# Reading the interface of a minibinder against phosphoglycolate phosphatase

The target is phosphoglycolate phosphatase from Nitrospiria, possibly just one domain of it: MIACVAFDFDGTLVDSNQVKVQSFYEIVEDYDPSGCTVTEVLQRCSKKDRYGITRELAREFMAKGLIPPQPDAGIVGLEWAETYTATCETAIARSPEVPGASGILSWLLNEGIPLYINSRTPTEPLNRLVALRDLTHFFSGVYGAPASKLENLRHIQELTQAKPDEMLFVGDSEDDRKAADELGCHFAGVIFGDTRRFRQIPSLHVTNLEELRAIVKNLQEKRNDLTPNHWASKLRF

The starting minibinder has 71 residues: GLTPEEFEALLQAKAAKVKALIDEALDNADEDFEESVDEITARTIVEYNKKQGIEGRLGRQLFMELYSVVL

Folding the sequences together gives this model.
């Protein structure tokens, strides 16, 4: 039985991963038209949030003389993070949905299944993005940073009183899969576009979110209603 | 310089090659837990560009197309 479904946002509901990277180049294009310095910074900042990245951008741009020296790279970094946030939100608002996103959200809502967002995006800008895309009404909760994906799943578990095997987390990255595995909930990977984000293809995966209908129906164990079926309880593993 | 169509064709050809190298790198790294998928991806793209002498706009576009940042 599935008592709730949580979704990552970027790369899972909205095809926005590329524009989020592109926005770092755009906010400093006047200073780094080749993009070489942004690439160098992004390469070494893969585990940082936007604030850590823009702070490192500011430091590197000052070190290379691309902007005037400043007493505190943090001030420039915060300014660039604000510009990034605005630029990124505009770009995400125009981004296509991941195929099947609107259909699957409507279907799940009509099935009476509570829905949640679980993202690395800080909660305040995440709420703005969800509202800008007219998605607020689908979700019983929207959870982002600073809490980890695992902490957010545990919070959703507490709110819904769901057992881990009654929860489904849908995401496009290894971080999503790891959080689901640690909680012990079901995971469905979104494999969309050309970028590989999993070391191993998840056992449950989709290339179009409409495929989640079959996954959810199977996890609901509806087959045991038609014939005696000794394996109906096995899907809780 | 290249026309927009010639640039796009070159970009797609290089992206396909790099994607294959990324897949190989990720397949071969299953015993080492220190590097993330994103770190391996970024390193593979940058190493490819360096070895091929790819700089400027092509290098930027190749990185943007194949790399994603989880924020």
């Amino acid at each position: 039985m599935i008592a709730c479904v949580a979704f990552d946002f970027d790369g899972t509901l909205v095809d926005s991963n590329q524009v989020k990277v592109q926005s770092f180049y755009e906010i400093v294009e006047d200073y780094d038209p080749s993009g070489c310095t942004v690439t160098e910074v992004l390469q070494r900042c893969s585990k940082k949030d936007r604030y850590g990245i823009t702070r490192e951008l500011a430091r590197e741009f000052m070190a290379k003389g691309l902007i005037p020296p400043q007493p505190d790279a943090g001030i420039v970094g915060l300014e660039w993070a604000e510009t990034y946030t605005a630029t990124c939100e505009t770009a995400i608002a125009r981004s296509p949905e991941v195929p099947g996103a609107s259909g699957i959200l409507s279907w799940l809502l009509n099935e009476g299944i509570p829905l949640y967002i679980n993202s690395r995006t800080p909660t305040e800008p995440l709420n703005r993005l969800v509202a800008l895309r007219d998605l607020t009404h689908f979700f019983s909760g929207v959870y982002g940073a600073p809490a980890s994906k695992l902490e957010n799943l545990r919070h959703i578990q507490e709110l819904t009183q769901a057992k881990p095997d009654e929860m489904l987390f849908v995401g496009d990255s290894e971080d999503d899969r790891k959080a689901a595995d640690e909680l012990g909930c079901h995971f469905a990977g979104v494999i969309f576009g050309d970028t590989r984000r999993f070391r191993q293809i998840p056992s449950l995966h989709v290339t179009n979110l409409e495929e989640l209908r079959a996954i959810v129906k199977n996890l609901q164990e509806k087959r045991n209603d038609l014939t005696p079926n000794h394996w109906a309880s096995k899907l809780r593993f | 310089g290249l026309t927009p169509e010639e640039f796009e064709a070159l970009l797609q050809a290089k992206a396909a090659k790099v994607k294959a190298l990324i897949d190989e790198a990720l397949d071969n790294a299953d015993e080492d837990f220190e590097e993330s998928v994103d770190e391996i991806t970024a390193r593979t793209i940058v190493e490819y560009n360096k070895k091929q002498g790819i700089e400027g706009r092509l290098g930027r576009q190749l990185f943007m197309e194949l790399y994603s940042v989880v924020l």

The site has a helical face, with target Val21, Phe24, Tyr25 and Leu42, and a charged loop running from target Asp194 to Gln200. The binder's helix 1 and the loop after it meet the charged loop, helix 3 and the C-terminal tail meet the helical face, and helix 2 reaches both.

Structures and outcomes here are all computed predictions, not measurements. Each mutant is built on and compared with the best design so far, which I call the template. Residues belong to the binder unless marked as the target's.

## Helix 2, the tail and their neighbours

The first mutant combines p.Val37Asp and p.Leu71Val. Val37, in helix 2, rests against target Glu174, Arg197 and Arg199, and the terminal Leu71 touches target Phe24. Introduced into the template, the pair produces a large loss in predicted binding. The mutant cannot be placed reliably on the target. Stripping water from a carboxylate at position 37 may be costly, but the pair does not separate the two effects.

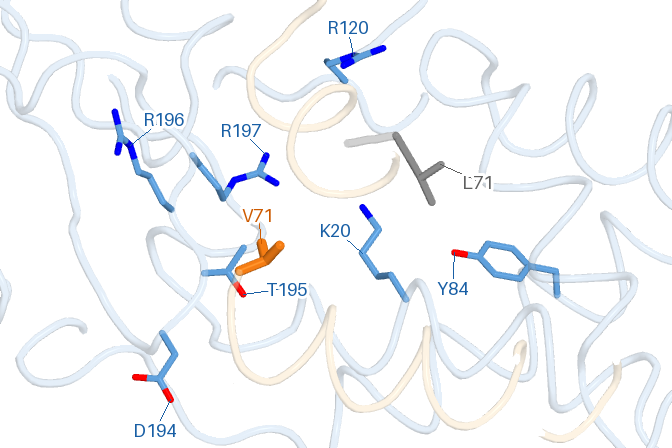
The p.Leu71Val mutation is laid onto the template's pose, with the old side chain gray, the new one orange, and target residues including Lys20 and Tyr84 blue. Only one of the repeated predictions is pictured each time, with dashes for its possible hydrogen bonds; the text follows the consensus of the predictions, so the two can differ.

Next is p.Ala42Leu, at a helix 2 alanine that touches target Gln43. Think of it as neutral for predicted binding, so the template stays. Leu42 leans on target Ser46 instead, and Arg60 loses its hydrogen bond to the backbone of target Pro33. The extra bulk seems only to trade contacts.

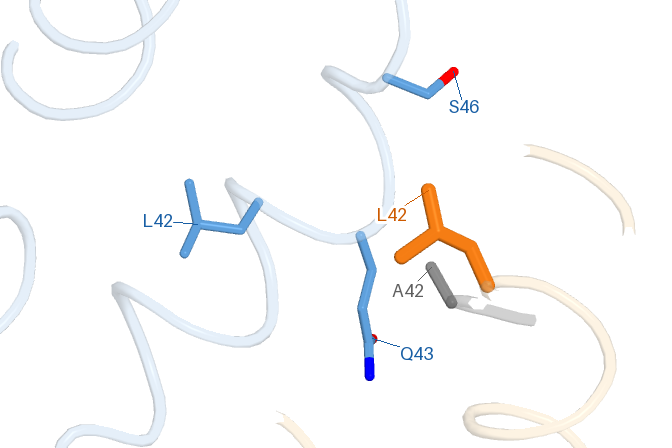
The p.Ala42Leu mutation is shown with target Leu42, Gln43 and Ser46.

In the tail, p.Val70Asn replaces a valine that only grazes target Arg197. The modelled interface afterwards is plausibly much more stable, and this mutant becomes the template. Asn70 hydrogen bonds to target Asp175, and Ser68 settles against target Arg197. An amide, able to donate and accept hydrogen bonds, probably suits these charged surroundings better than methyl groups do.

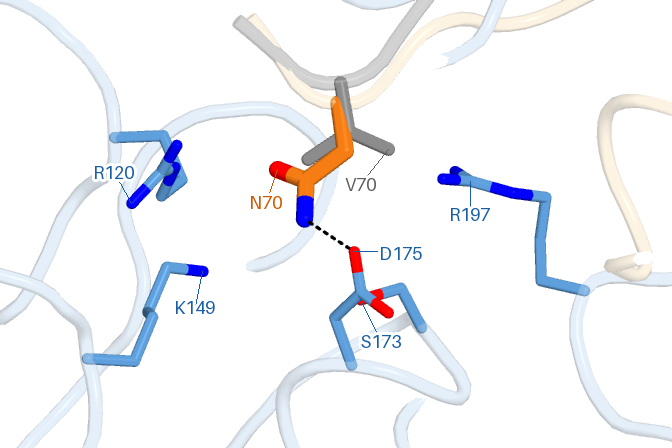
The p.Val70Asn mutation appears with target Arg120, Ser173, Asp175 and Arg197.

Just before helix 2, p.Glu34Gln removes the charge from a residue that brushes target Lys47. Swap it in and the design is expected to bind like the template, which is kept. Gln34 makes no lasting contact, suggesting that this position contributes little.

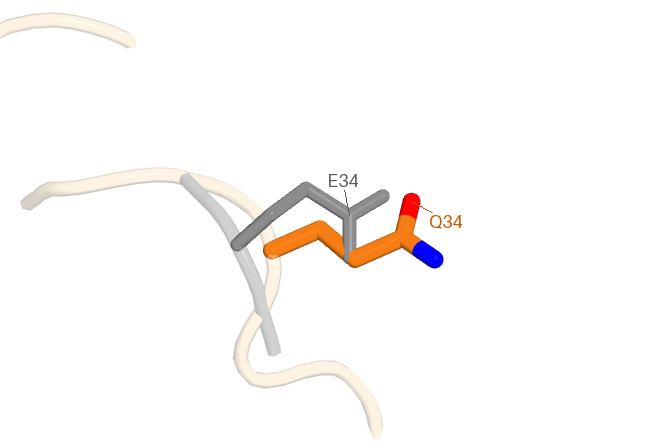
The p.Glu34Gln mutation has no target residue near enough to draw.

Now take p.Phe63Ser with p.Leu71Tyr. Phe63, in helix 3, covers target Thr39 and Leu42. Leu71 sits among target Lys20, Phe24, Asp49 and Tyr84, with a backbone hydrogen bond to that lysine. Together the mutations produce a large loss in computed binding. Ser63 hardly reaches the target, while Tyr71 keeps the hydrogen bond but lies against target Phe24, Leu42 and Ile53. Lost hydrophobic cover at 63, crowding at 71, or both could be responsible.

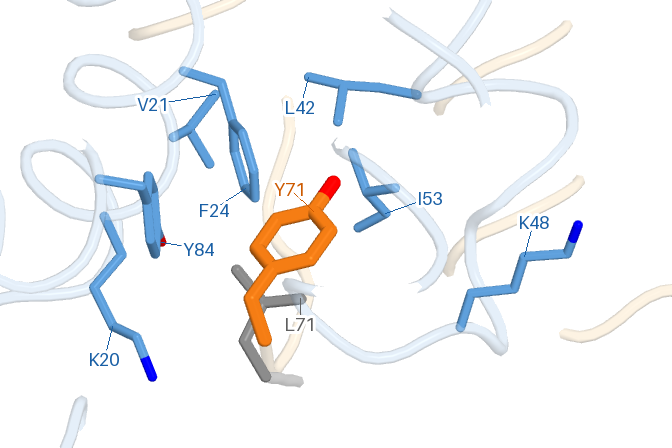
The p.Leu71Tyr mutation is drawn among target Lys20, Phe24, Leu42, Ile53 and Tyr84.

## From helix 1 to the start of helix 2

This mutant carries p.Leu26Trp and p.Asp30Glu. Leu26, in helix 1, lies against target Arg196, and the loop residue Asp30 has a backbone hydrogen bond with target Arg199. Think of the pair as a downgrade to predicted binding. Trp26 spreads across target Arg196 to Arg199, but Glu30 loses the hydrogen bond and Val37 comes off target Arg197. The indole may gain its contacts by displacing its neighbours.

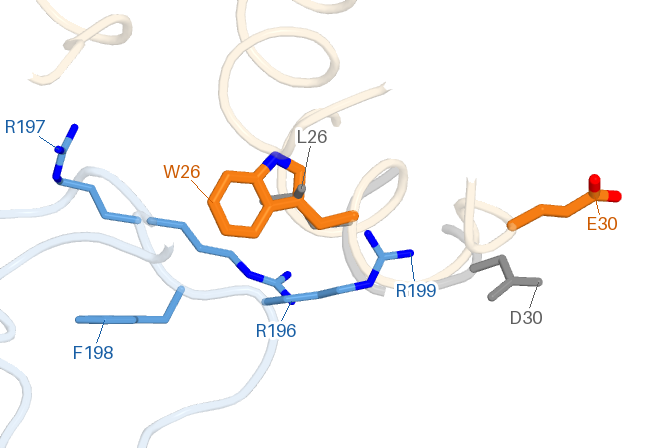
The p.Leu26Trp and p.Asp30Glu mutations are shown with target Arg196 through Arg199.

In helix 2, p.Glu39Ile replaces a glutamate that lies along target Lys47 and forms a salt bridge with it. The modelled interface is plausibly far less stable. Ile39 touches target Ser46 instead, and Glu65 loses its backbone hydrogen bond with target Gln18. A hydrophobic side chain is probably a poor match for this polar, positively charged spot.

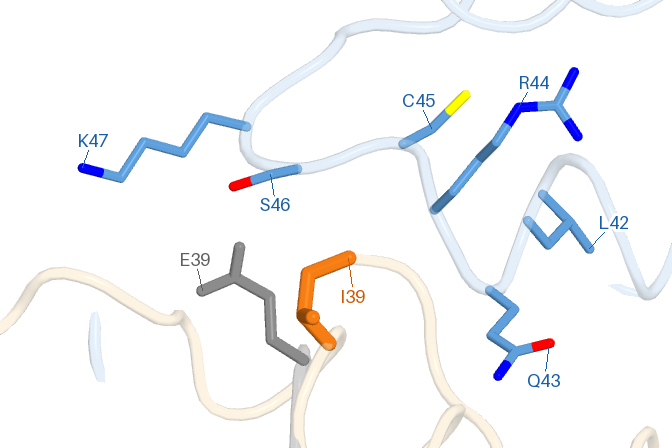
The p.Glu39Ile mutation appears beside target Leu42 through Lys47.

Then comes p.Glu31Ala with p.Leu66Val. Glu31, in the loop, hydrogen bonds to target Gln200, while Leu66, in helix 3, skims target Thr195. Swap these in and you get a weaker predicted binder. Ala31 has no persistent contact, and Val66 stays as marginal as the leucine. The missing hydrogen bond may matter, as may valine's lower preference for helices.

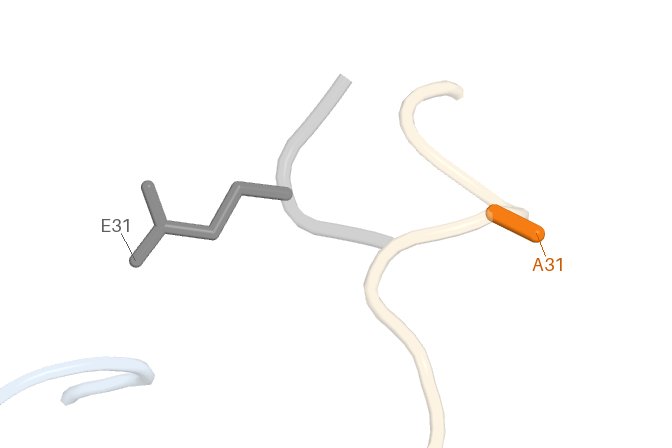
The p.Glu31Ala mutation is shown with the old binder laid onto the new pose and no target residue within drawing range.

Another pair is p.Asp23Pro and p.Asp30Leu. Asp23, in helix 1, forms a salt bridge with target Arg196, and Asp30 has its backbone bond to target Arg199. Introduced into the template, they produce a large drop in predicted binding. No trustworthy binding geometry emerges, so contacts cannot explain it. Proline lacks a backbone NH and could disrupt helix 1, though Leu30 might also reshape the loop.

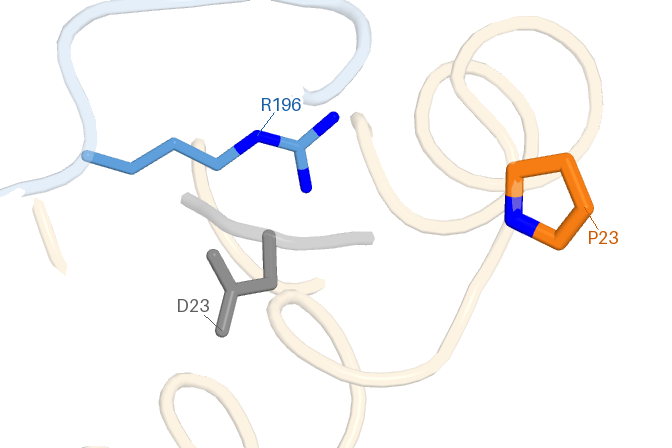
The p.Asp23Pro mutation is laid onto the template's pose beside target Arg196.

With p.Glu39His, the partner of target Lys47 changes again. Count this as a downgrade to computed binding. His39 hydrogen bonds to the backbone of target Gln43, the salt bridge disappears, and Val69 leaves target Val21. The penalty is smaller than with isoleucine, so a polar side chain may partly make up for the missing acid.

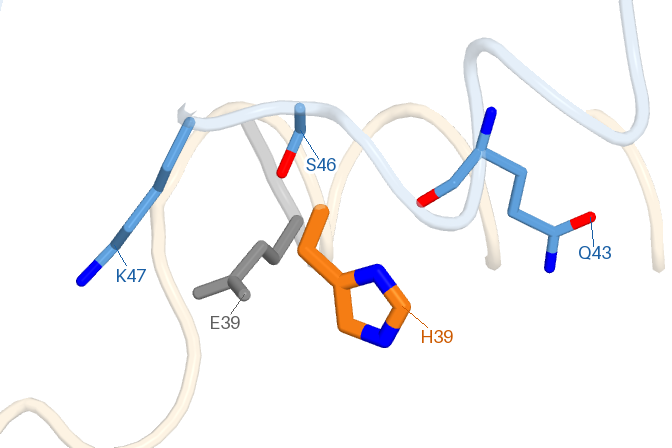
The p.Glu39His mutation is drawn with target Gln43, Ser46 and Lys47.

Combining p.Asp23Asn and p.Glu39Asp alters the residues that form salt bridges with target Arg196 and Lys47, respectively. The modelled interface is plausibly as stable as before, and the template is unchanged. Both bridges go, but Asn23 has a backbone hydrogen bond with target Arg196 and Asp39 bonds to target Ser46. Unless the two effects cancel, an acid at 39 seems to matter more than that particular bridge.

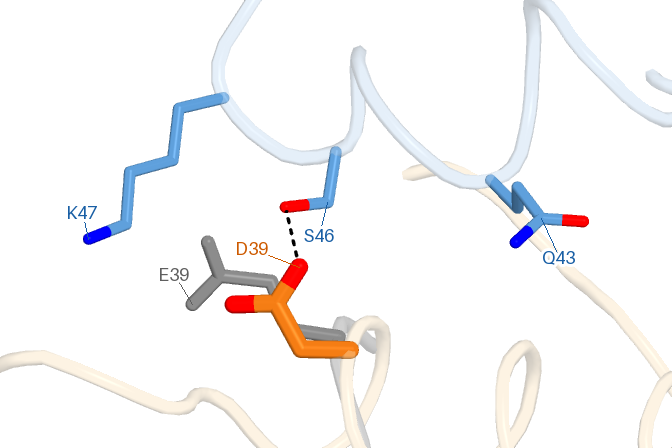
The p.Glu39Asp mutation appears with target Gln43, Ser46 and Lys47.

Next, p.Glu39Met accompanies p.Leu71Pro, changing both the partner of target Lys47 and the residue nestled against target Phe24 and Tyr84. With both swapped in, the binder is predicted to be weaker. Met39 just brushes target Ser46. Pro71 keeps the leucine's contacts and adds target Arg50, but Asn70 loses its bond to target Asp175. Losing the acid fits the other results at 39, although a stiffer tail could contribute.

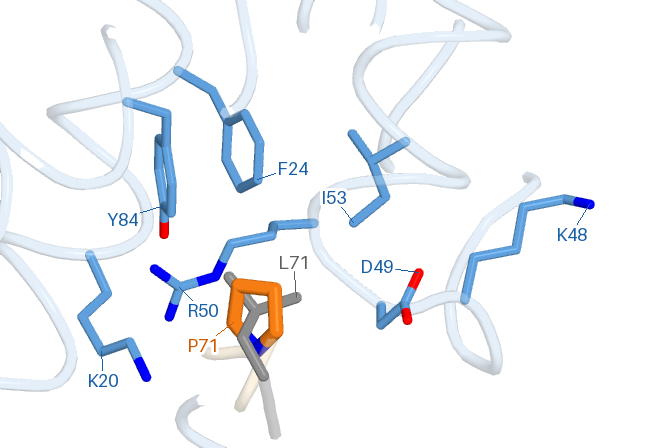
The p.Leu71Pro mutation is shown among target Lys20, Phe24, Asp49, Arg50 and Tyr84.

## Helix 3 and its flanking loops

This mutant pairs p.Glu31Leu with p.Glu65Lys. Glu31 hydrogen bonds to target Gln200, and Glu65, in helix 3, has a backbone hydrogen bond with target Gln18. Introduced together, they produce a gain in predicted binding, and both enter the template. Leu31 makes only glancing contact, while Lys65 takes over from Lys19 in a salt bridge with target Asp194. Replacing an acid with a base near that aspartate is an appealing explanation, but neither mutation is tested alone.

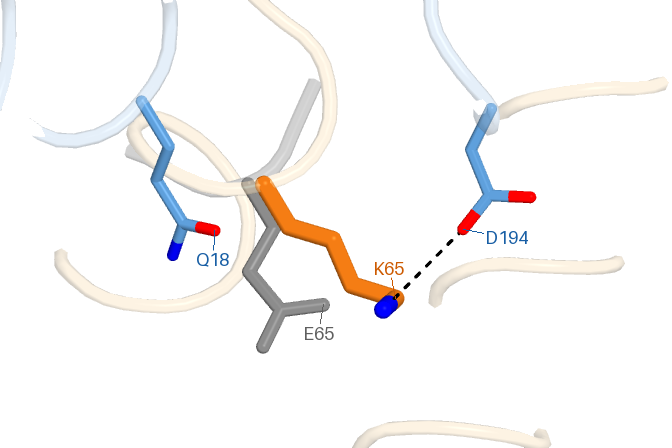
The p.Glu65Lys mutation is drawn with target Gln18 and Asp194.

One position earlier, p.Met64Tyr replaces a methionine lying across target Gln22 and Tyr25. Think of it as a downgrade to predicted binding. Tyr64 keeps both contacts and adds target Gln18, so the contacts do not account for the loss. Flexible methionine may simply fit this surface better than a rigid ring.

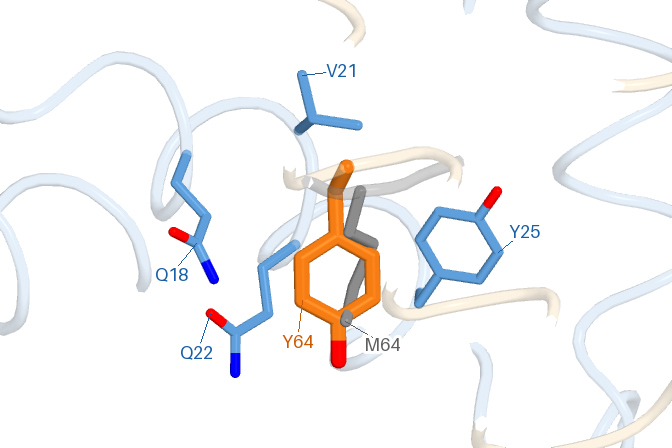
The p.Met64Tyr mutation appears with target Gln18, Val21, Gln22 and Tyr25.

Also in helix 3 are p.Arg60Glu and p.Phe63Tyr. Arg60 rests on target Tyr25 and forms a salt bridge with target Glu29, while Phe63 covers target Thr39 and Leu42. After both mutations, the computed interface is plausibly much less stable. The binder's position becomes too uncertain to read contacts from. Glu60 could repel target Glu29, and the hydroxyl of Tyr63 could be awkward to bury.

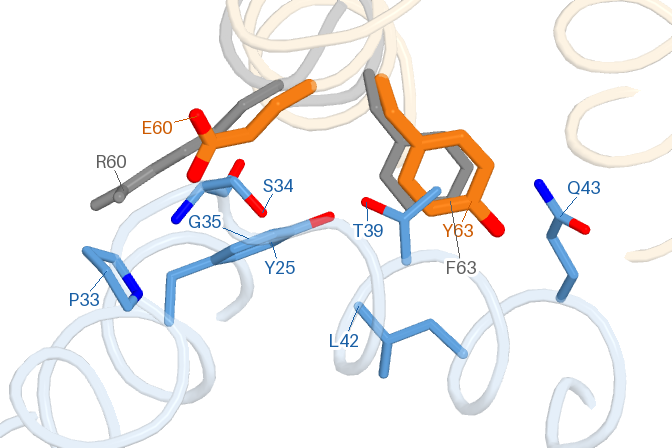
The p.Arg60Glu and p.Phe63Tyr mutations are shown with target Tyr25, Pro33, Thr39 and Leu42.

Now consider p.Leu26Tyr with p.Gly56Asn. Leu26 touches target Arg196, and Gly56, in the loop before helix 3, scarcely reaches target Ser34. Swap these in and the design ends up a weaker predicted binder. Tyr26 adds a hydrogen bond to the backbone of target Arg196, and Asn56 meets target Ser34 and Cys36. These gains leave the result unexplained, though the loop may need glycine's flexibility or position 26 may disfavor rings.

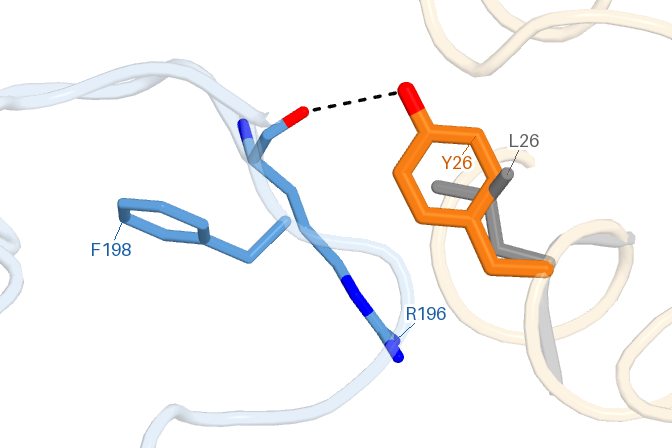
The p.Leu26Tyr mutation is drawn beside target Arg196 and Phe198.

At the C terminus, p.Leu71Val appears on its own. In this template Leu71 contacts target Phe24, Asp49, Arg50, Ile53 and Tyr84, with a backbone hydrogen bond to target Lys20. The mutation produces a gain in predicted binding and is kept. Val71 retains all but target Ile53. Leu66 now meets target Asp194, Val69 meets target Phe24, and Asn70 exchanges target Arg120 and Asp175 for a hydrogen bond to target Arg197. A smaller residue probably lets the tail settle differently. This points to p.Val37Asp as the first mutant's problem, although the template has changed since then.

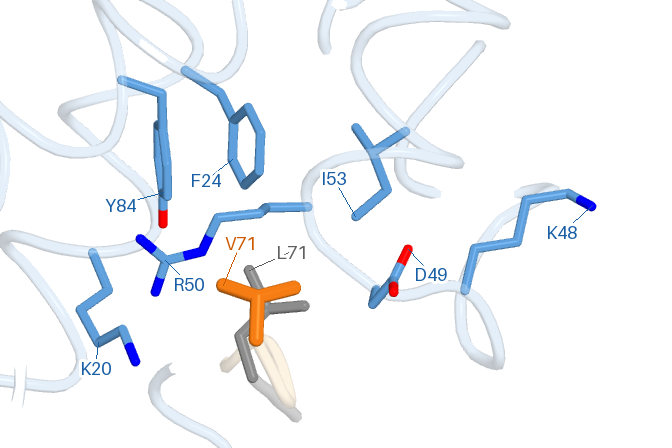
The p.Leu71Val mutation appears among target Lys20, Phe24, Asp49, Arg50, Ile53 and Tyr84.

## The interface as a whole

The best design carries p.Glu31Leu, p.Glu65Lys, p.Val70Asn and p.Leu71Val. Its interface is modelled with confidence, and its predicted binding ranks far above that of the starting design.

Its sequence is: GLTPEEFEALLQAKAAKVKALIDEALDNADLDFEESVDEITARTIVEYNKKQGIEGRLGRQLFMKLYSVNV

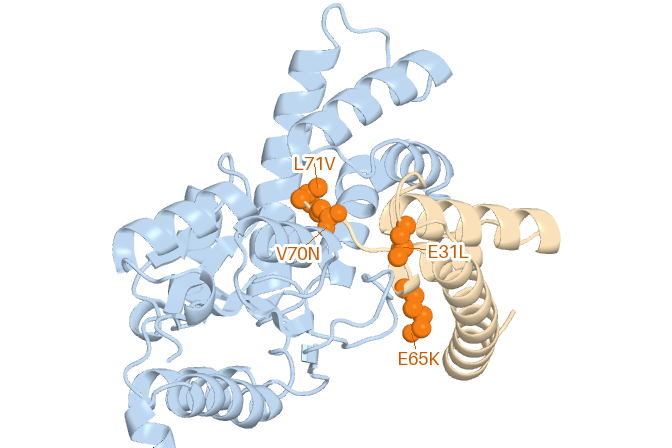
The final complex shows the target in pale blue and the binder in pale orange, with the changed side chains as orange spheres.

So what does this target want? On its helical face, the predictions favor Phe63 over target Thr39 and Leu42, flexible Met64 against target Tyr25, and basic Arg60 opposite target Glu29. In the tail, they favor polar Asn70 and a compact hydrophobic residue at 71, the two gains shown by single mutations.

Along the charged loop, the favored design sets Asp23, Leu26 and Asp27 against target Arg196, Val37 against target Arg197 and Arg199, and Lys65 against target Asp194. Asp30 and Glu35 hold target Arg199 through backbone hydrogen bonds. Near target Ser46 and Lys47, position 39 fares best as an acid.

The predictions argue against a hydrophobic residue at 39 and tyrosine at 64. More tentatively, since the evidence comes from paired mutations, they disfavor proline at 23, large aromatics at 26, an acid at 37 or 60, and serine or tyrosine at 63.